Designing a minibinder for a DNA repair methyltransferase

This site poses a problem of mixed chemistry: a binder must cover exposed aliphatic and aromatic side chains while accommodating the charges and backbone polar groups among them. The target is methylated-DNA--protein-cysteine methyltransferase from Araneoidea, and the binder is a helical protein of 69 residues. All structures and binding outcomes here are computed rather than measured, and they may be mistaken.

Target sequence: MTRFSSDQVLTQCVQWLKLYFDSEFEAVKKSLPPICPTIFASKGKFTACVWKTLASKVPPGETVSYGALAALCGNEGAGRAVGTAMATNPIPLVVPCHRVIRSDGTLGQYSGGKGNHTKVWLLGHEGAIHS

Starting binder: SSEKFAIQILYYLGKNSDDKENAKKLLEELIEVLERKRKRYEKLKDKKGSEFIAKLIERVEFFKKELKQ

Backbone model:
Amino acid sequence: MTRFSSDQVLTQCVQWLKLYFDSEFEAVKKSLPPICPTIFASKGKFTACVWKTLASKVPPGETVSYGALAALCGNEGAGRAVGTAMATNPIPLVVPCHRVIRSDGTLGQYSGGKGNHTKVWLLGHEGAIHS
Amino acid sequence: SSEKFAIQILYYLGKNSDDKENAKKLLEELIEVLERKRKRYEKLKDKKGSEFIAKLIERVEFFKKELKQ
């Protein structure tokens, strides 16, 4: 097993981001930057499950509901806790919180209507929605 | 906003880099990709897309500047 230096992680993160913004989603799906697993252990087990499941199972172009993600992590009905996990996401894009949407397919409302612009753009970039 | 968080990890990794010149070069490469995307959105008259990318470029430029210290 190979340990990654900070320089190696930086290199792979930059390469991954270049692929993501260049719309090379097949390459993006094949790899994740080698982010230290301890970042996912910074909160409780449910939250860590939410972040890990989202990063590994919801690729660009796909979405998942708050409730479905909660159920995948063994806590059906914990949709609000998933929302909290999204707010405390330690590494957006790699952990794709923007891909979590309401079960009716809407992005939901947030305070002032301002944050959805970023979410809409990211989802549109990935082909998950048509804008 | 969430685009700030998306690139914050680059700041931490760059600050801990043993090779600041390579870290700066990597950030410059990312900026080049983002500039291409921004220009494409400008051609398409997509102001939301070009503004989003412009903000990302500003953040990466800031991180690159901070690596001189």
């Amino acid at each position: 097993m190979t340990r990654f230096s900070s320089d190696q992680v930086l290199t792979q993160c930059v390469q991954w981001l270049k692929l993501y913004f260049d719309s090379e989603f097949e390459a993006v799906k094949k790899s994740l930057p080698p982010i230290c697993p301890t970042i996912f252990a910074s909160k409780g087990k449910f939250t860590a499950c939410v972040w890990k499941t989202l990063a590994s199972k919801v690729p660009p172009g796909e979405t998942v509901s708050y409730g479905a993600l909660a159920a995948l992590c063994g806590n059906e009905g914990a949709g609000r806790a998933v929302g909290t996990a999204m707010a405390t996401n330690p590494i957006p894009l790699v952990v794709p919180c923007h891909r979590v949407i309401r079960s009716d397919g809407t992005l939901g409302q947030y305070s002032g209507g301002k944050g959805n612009h970023t979410k809409v753009w990211l989802l549109g970039h990935e082909g998950a929605i048509h804008s | 906003s969430s685009e700030k968080f998306a690139i914050q990890i680059l700041y931490y990794l760059g600050k801990n880099s043993d090779d600041k010149e390579n870290a700066k070069k990597l950030l410059e490469e990312l900026i080049e990709v983002l500039e291409r995307k921004r220009k494409r959105y400008e051609k398409l008259k997509d102001k939301k897309g070009s503004e989003f990318i412009a903000k990302l470029i500003e953040r990466v430029e800031f991180f690159k500047k901070e690596l001189k210290q």

Each design is made from and compared with the working design, the best one so far. Changes always refer to the binder.

1. Is the Glu29Lys variant expected to bind the target worse? Result: Yes, far worse. Glu29, in helix 2, packs against target Lys18 and forms a salt bridge with it. The variant has no reliable modelled placement, plausibly because an attraction gives way to two neighbouring positive charges.

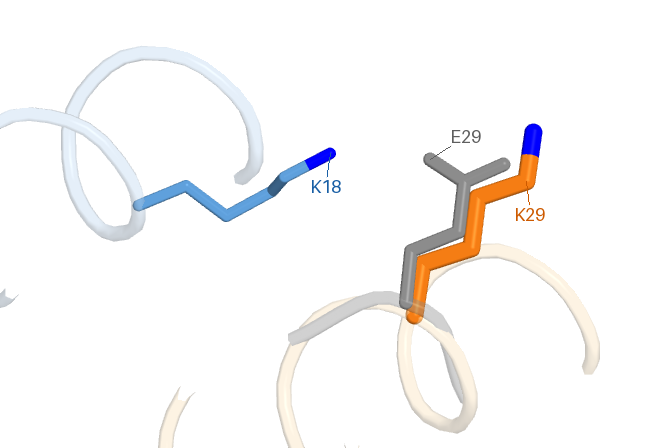
Glu29Lys beside target Lys18, with the old side chain gray, the new one orange and target residues blue. The close-ups each come from a single predicted structure, whose polar contacts are dashed; only those that persist from model to model count as bonds in the text.

2. Is complex formation predicted to be favoured or disfavoured by Asp18Asn? Result: Neither; it is essentially unaffected. This loop residue keeps its backbone hydrogen bond to target Asp7 and sheds a like charge, while binder Glu3 loses a hydrogen bond to target Thr118. The repulsion may be mild, or its relief offset.

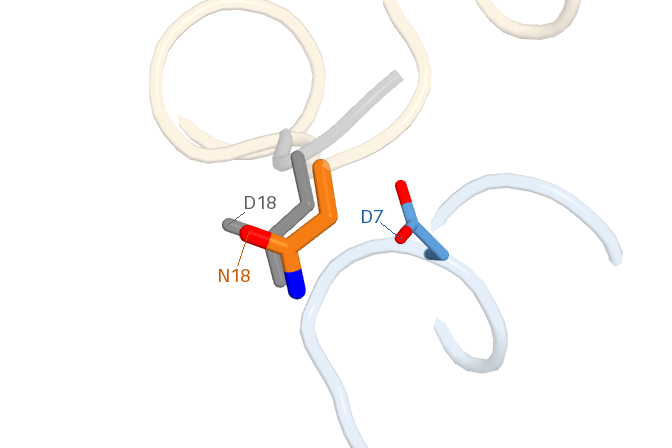
Asp18Asn near target Asp7.

3. Claim: Ser17Lys, Leu30Met and Ile53Leu together improve predicted binding. Agree or disagree? Result: Disagree; it is much weaker. Originally, Ser17 hydrogen-bonds to target Asp7, Leu30 rests on target Leu17 and Lys18, and Ile53 meets target Phe21 and Trp121. The variant's position is too uncertain to show which change matters.

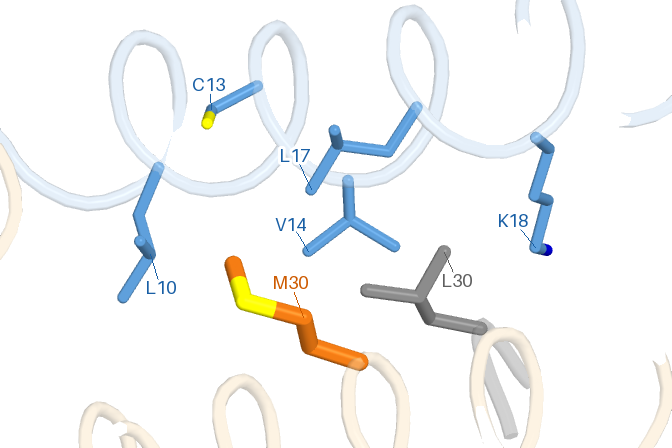
Leu30Met among target Leu10, Val14, Leu17 and Lys18.

4. Imagine a binder differing only by Glu29Met. How would its predicted affinity compare? Result: Far lower, with no dependable bound arrangement. Methionine could pack against target Lys18 but cannot pair with its charge. Since neutral and positive replacements both fare badly, the salt bridge itself appears important.

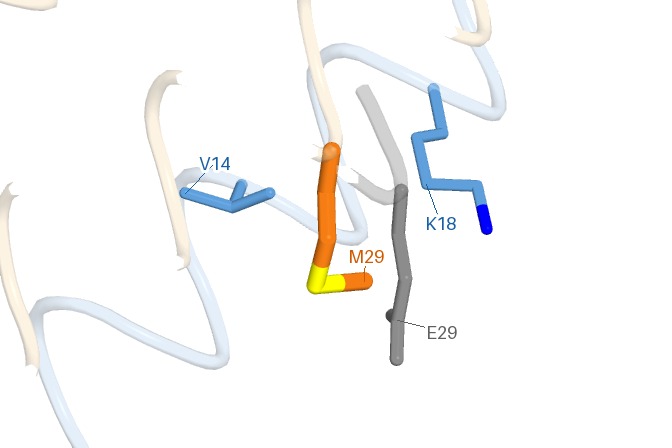
Glu29Met near target Val14 and Lys18.

5. Can Lys37His be regarded as beneficial for engaging the target? Result: Yes, in the prediction. Lys37, in helix 2, only grazes the surface. Histidine packs on target Phe21 and hydrogen-bonds to that residue's backbone and to target Asp22, while binder Tyr41 gains a hydrogen bond to target His125. A shorter polar side chain seems to fit this spot better. His37 enters the working design.

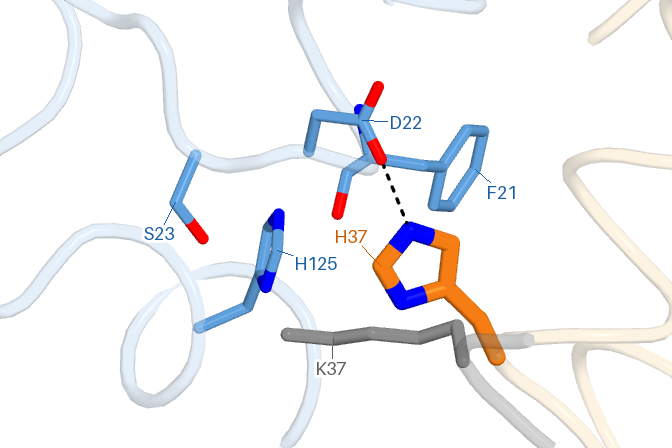
Lys37His beside target Phe21, Asp22, Ser23 and His125.

6. Will Ala6Tyr, Gly14Ala and Phe52Met together weaken modelled binding? Result: Yes, it is weaker. Tyr6 extends a contact with target Leu93 to Pro92 and Thr118, and Ala14 settles against target Leu10. In helix 3, however, Phe52 spans target Phe21, Thr118, Trp121 and Leu122, whereas methionine keeps only Trp121. That loss may outweigh the gains, though no change is isolated.

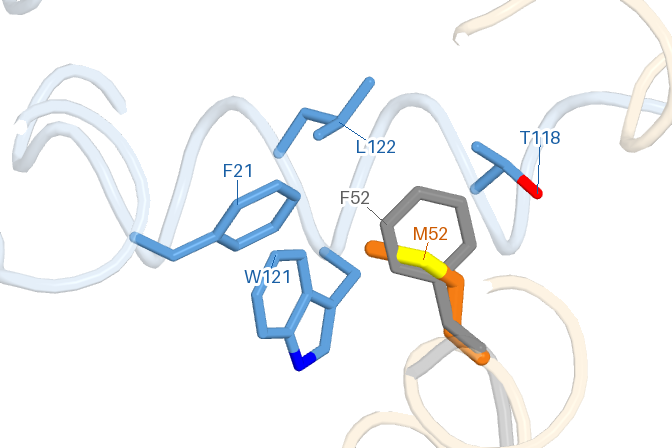
Phe52Met against target Phe21, Thr118, Trp121 and Leu122.

7. Do Leu26Thr, Arg36Asn and Gly49Val favour or disfavour the predicted complex? Result: They strongly disfavour it, leaving no trustworthy placement. Threonine is smaller and more polar than Leu26, which covers target Leu10, Thr11 and Val14. Asparagine cannot reproduce Arg36's salt bridge with target Asp22, and valine adds bulk beside target Trp121. Any of these could contribute.

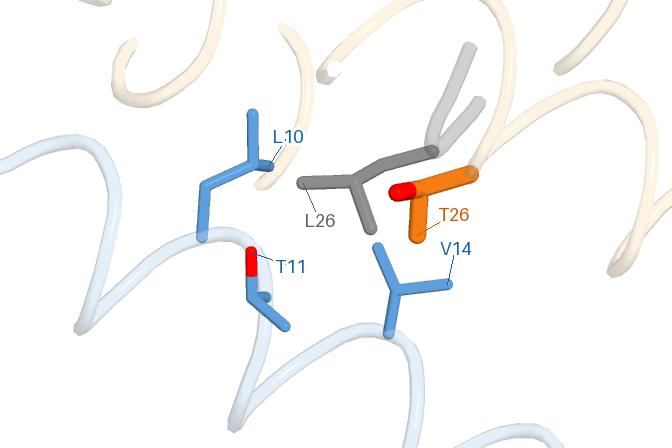
Leu26Thr near target Leu10, Thr11 and Val14.

8. Claim: the variant with Leu26Met, Leu34Trp and Gly49Leu is a better binder. Agree or disagree? Result: Disagree; it is predicted to bind far worse. Met26 loses target Leu10, Trp34 retains target Phe21, and Leu49 presses against target Trp121. Binder Phe52 meanwhile lets go of target Phe21 and Leu122, suggesting that added bulk displaces useful packing.

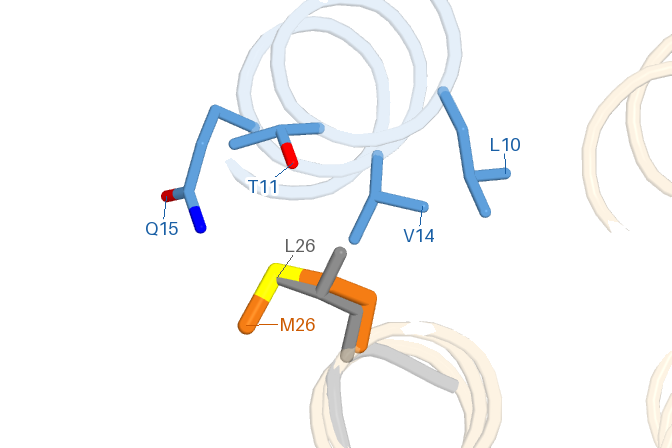
Leu26Met beside target Leu10, Thr11, Val14 and Gln15.

9. Suppose the binder carries Ala6Tyr, Asp18Lys and Lys48Phe. How does its computed affinity compare? Result: It is higher. Tyr6 covers target Pro92, Thr118 and Leu122 as well as Leu93. Phe48, in helix 3, adds target Thr118 and Trp121 to the old His117 contact. Position 18 keeps its backbone bond to target Asp7 without the like charge, and binder Lys4 picks up target Met86, Pro92 and Cys97. The rings probably bury more surface, but credit cannot be divided. All three changes are carried forward.

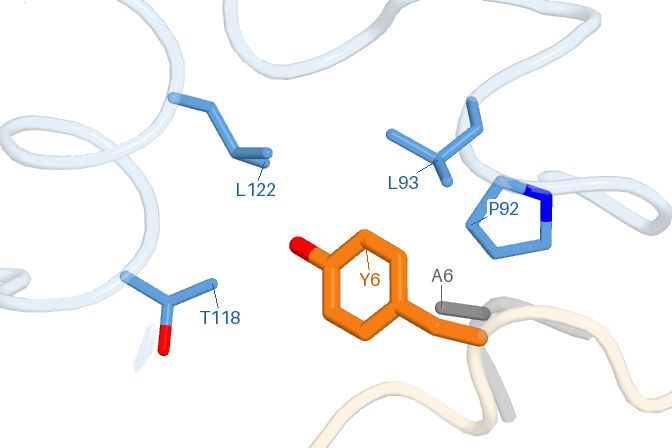
Ala6Tyr among target Pro92, Leu93, Thr118 and Leu122.

10. Are Phe5Arg, Ser17Ala and Phe52Met jointly beneficial? Result: No, they are detrimental to predicted binding. Arg5 lies closer against target Pro92, Ala17 trades a hydrogen bond to target Asp7 for packing, and binder Lys4 loses its contacts. Met52 again retains only target Trp121, making it a suspect common to two weaker designs.

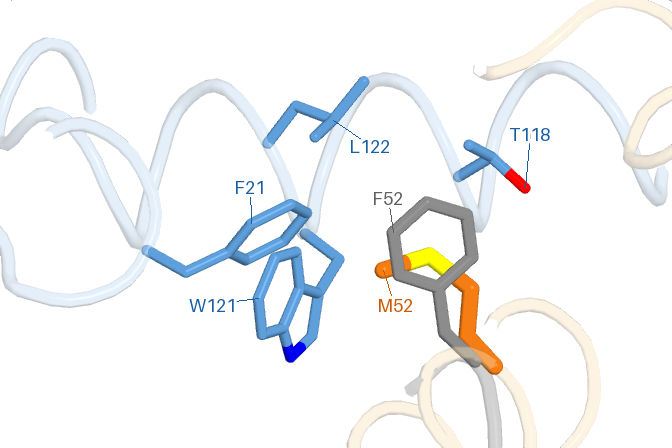
Phe52Met near target Phe21, Thr118, Trp121 and Leu122.

11. Is Gly49Ser expected to make binding worse? Result: No, it stays about equal. Glycine in helix 3 hardly reaches target Trp121, whereas serine packs on it and forms a hydrogen bond. Binder Asp46 loses its own bond to that tryptophan, and binder Tyr41 its bond to target His125, so the gains and losses may cancel. Gly49 stays.

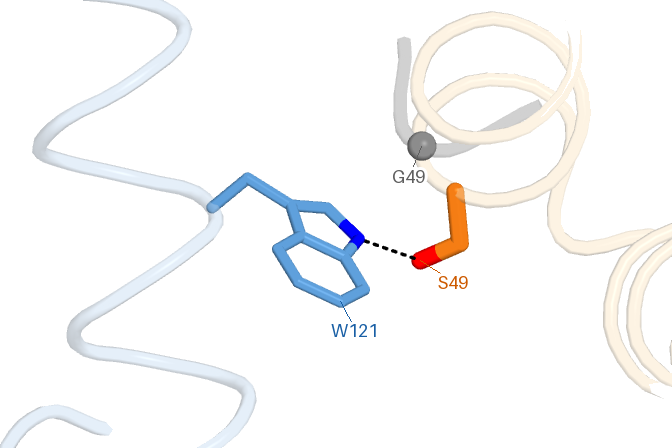
Gly49Ser beside target Trp121.

12. Is modelled complex formation favoured or disfavoured by Ser2Pro? Result: Neither, to any clear degree. Neither residue makes lasting contact from this terminal loop. Binder Lys4 releases target Met86, Pro92 and Cys97, which suggests those contacts contribute little. Ser2 remains.

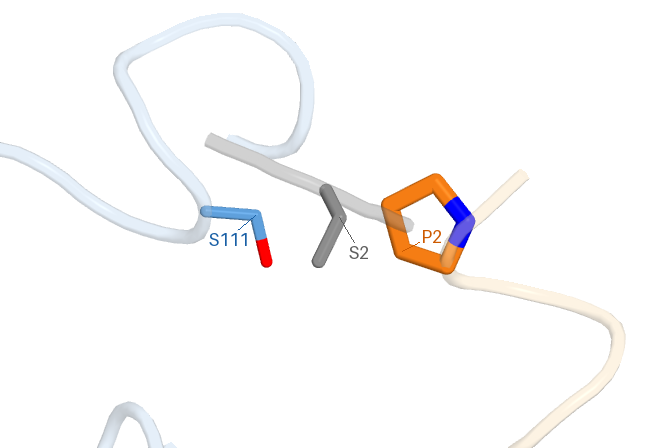
Ser2Pro near target Ser111, with the old binder laid onto the new pose.

13. Claim: Phe5Arg alone gives a better binder. Agree or disagree? Result: Disagree; predicted binding is about the same, so Phe5 stays. Arginine packs on target Pro92, which phenylalanine only brushes, and binder Lys4 again disengages. This points toward Ser17Ala or Phe52Met as the liability in design 10.

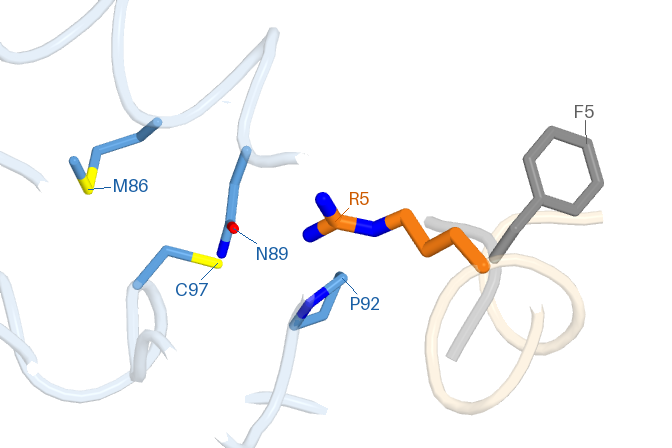
Phe5Arg near target Met86, Asn89, Pro92 and Cys97.

14. Picture a version with Ile9Tyr, Ser17Ala and His37Asn. How would its predicted affinity compare? Result: It would be higher. In helix 1, Ile9 packs only on target Ile91. Tyrosine also reaches target Val9, Pro33, Pro34, Cys36, Ile39 and Val94, and hydrogen-bonds to the backbones of Pro34 and Cys36. Asn37 preserves histidine's contacts, while Ala17 gives up the bond to target Asp7. A hydrophobic ring with a polar tip suits such a backbone-lined pocket, so Tyr9 is the likeliest contributor, though it is not tested alone. All three join the working design.

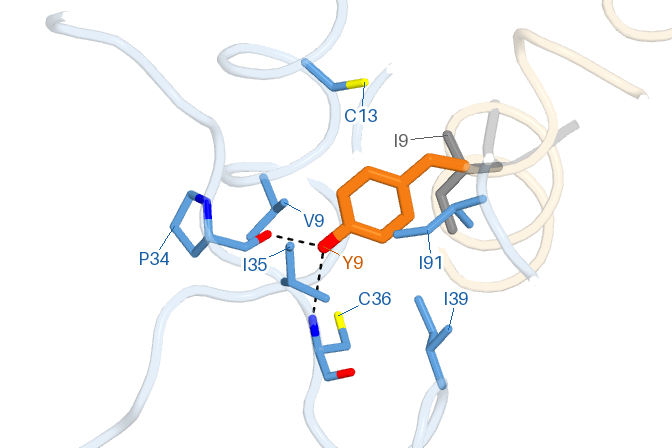
Ile9Tyr among target Val9, Pro34, Cys36, Ile39 and Ile91.

15. Can Lys18Gln, Ile53Gly and Leu56Val be considered helpful together? Result: No, they are predicted to be highly detrimental. Gln18 keeps the backbone bond to target Asp7. The smaller residues in helix 3 both withdraw from target Phe21, and position 53 also leaves target Trp121. Lost hydrophobic cover is a likely cause, and glycine may also loosen the helix.

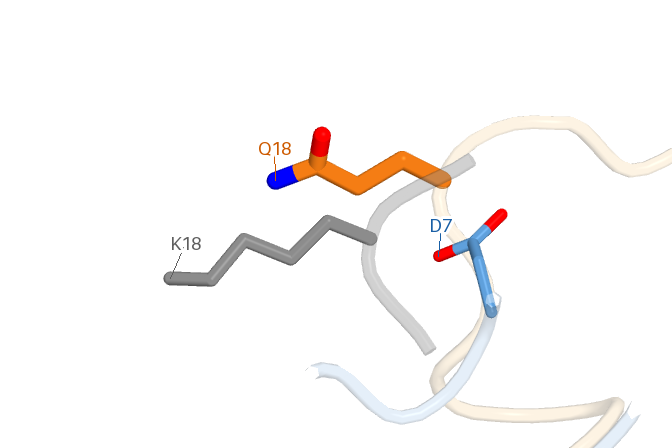
Lys18Gln beside target Asp7.

16. Is the Phe52Leu variant predicted to bind worse? Result: Yes, worse. Leucine merely skims target Thr118 and Trp121 and loses Phe21 and Leu122. This single change supports the suspicion about methionine: hydrophobicity alone seems insufficient where a broad ring can bridge these residues.

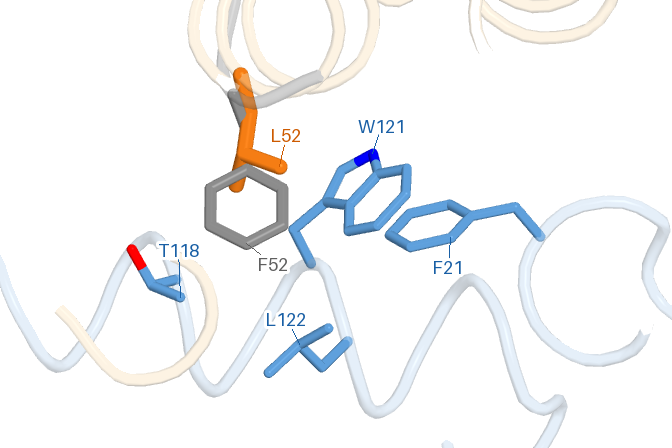
Phe52Leu among target Phe21, Thr118, Trp121 and Leu122.

17. Is the computed complex favoured or disfavoured by Tyr9Phe, Val33Tyr and Ile53Phe? Result: Strongly disfavoured. Phe9 loses both backbone hydrogen bonds and packs only on target Cys13, Ile35 and Ile91. Tyr33 adds target Phe21 and Asp22 to its Lys18 contact and makes new hydrogen bonds, while Phe53 keeps isoleucine's partners. The missing hydroxyl may be costly, although strain from the two larger residues is also possible.

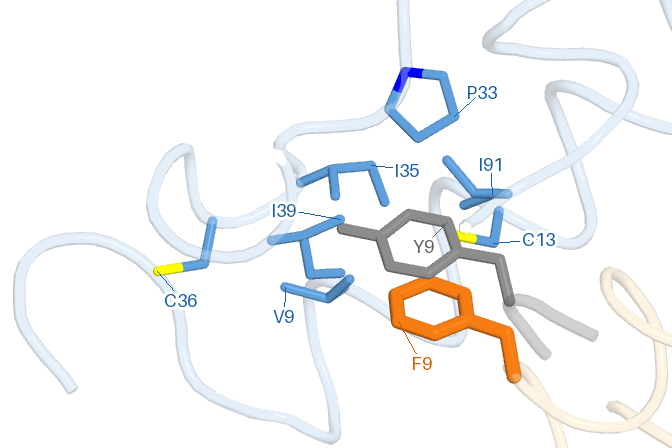
Tyr9Phe near target Val9, Cys13, Ile35, Cys36 and Ile91.

18. Claim: restoring the starting residues through Tyr9Ile, Asn37Lys and Phe48Lys improves binding. Agree or disagree? Result: Disagree; predicted binding is far weaker. Ile9 retreats to target Ile91, Lys37 exchanges target Phe21 and Asp22 for a hydrogen bond to Ser23, and Lys48 holds only target His117. This supports the value of the three positions as a group.

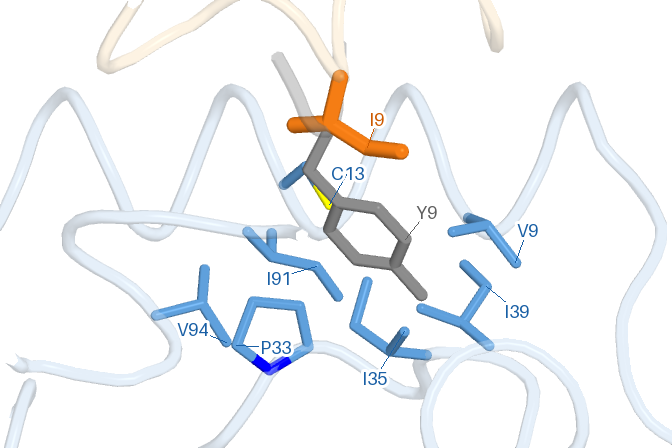
Tyr9Ile near target Val9, Pro33, Ile39, Ile91 and Val94.

19. Consider a binder with Leu26Asp, Leu34Trp and Leu56Glu. How would its affinity compare? Result: It is predicted to be far lower, with no convincing bound arrangement. Acids replace leucines that cover target Leu10, Thr11, Val14 and Phe21, and tryptophan enlarges another Phe21 contact. Burying charge against largely nonpolar surface is probably costly, though crowding could contribute.

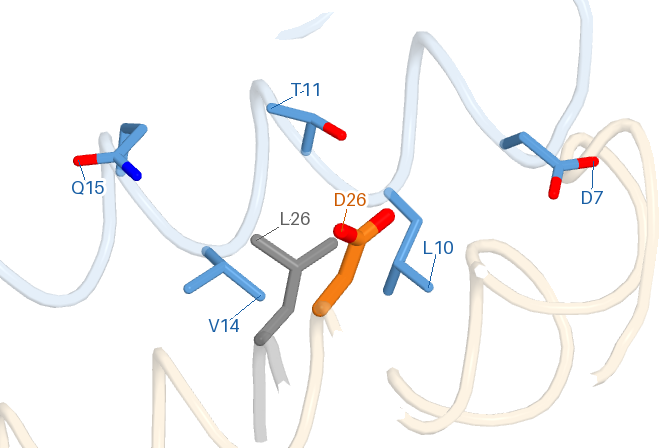
Leu26Asp near target Asp7, Leu10, Thr11 and Val14, with the variant laid onto the earlier design's pose.

The best design overall is design 14, predicted to bind far better than the starting binder and with a confidently modelled interface. It differs from the start by Ala6Tyr, Ile9Tyr, Ser17Ala, Asp18Lys, Lys37Asn and Lys48Phe.

Final binder: SSEKFYIQYLYYLGKNAKDKENAKKLLEELIEVLERNRKRYEKLKDKFGSEFIAKLIERVEFFKKELKQ

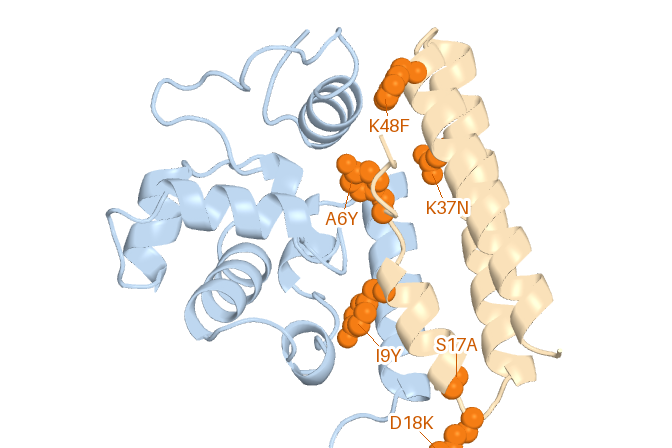
The final complex, with the target pale blue, the binder pale orange and side chains that differ from the start as orange spheres.

What does this target want from a binder? The predictions favour aromatic side chains at binder positions 6, 9, 48 and 52. Tyr9 fills the pocket beside target Pro34 and Cys36 and bonds to its backbone, while Tyr6, Phe48 and Phe52 cover the surface around target Thr118, Trp121 and Leu122. Among these, only Phe52 is supported by a single change. Mid-sized aliphatic residues at binder positions 26, 30, 34, 53 and 56 supply the packing from target Leu10 to Phe21.

The favoured polar partners are glutamate at binder position 29 for target Lys18, and histidine or asparagine at 37 for target Asp22 and the Phe21 backbone. Binder Arg36 also pairs with that aspartate, while positions 2 and 5 appear tolerant. The predictions argue against removing the charge at 29 or the ring at 52. Less directly, they discourage dropping the hydroxyl at 9, shrinking or charging the aliphatic contacts, and adding bulk at 34 or 49.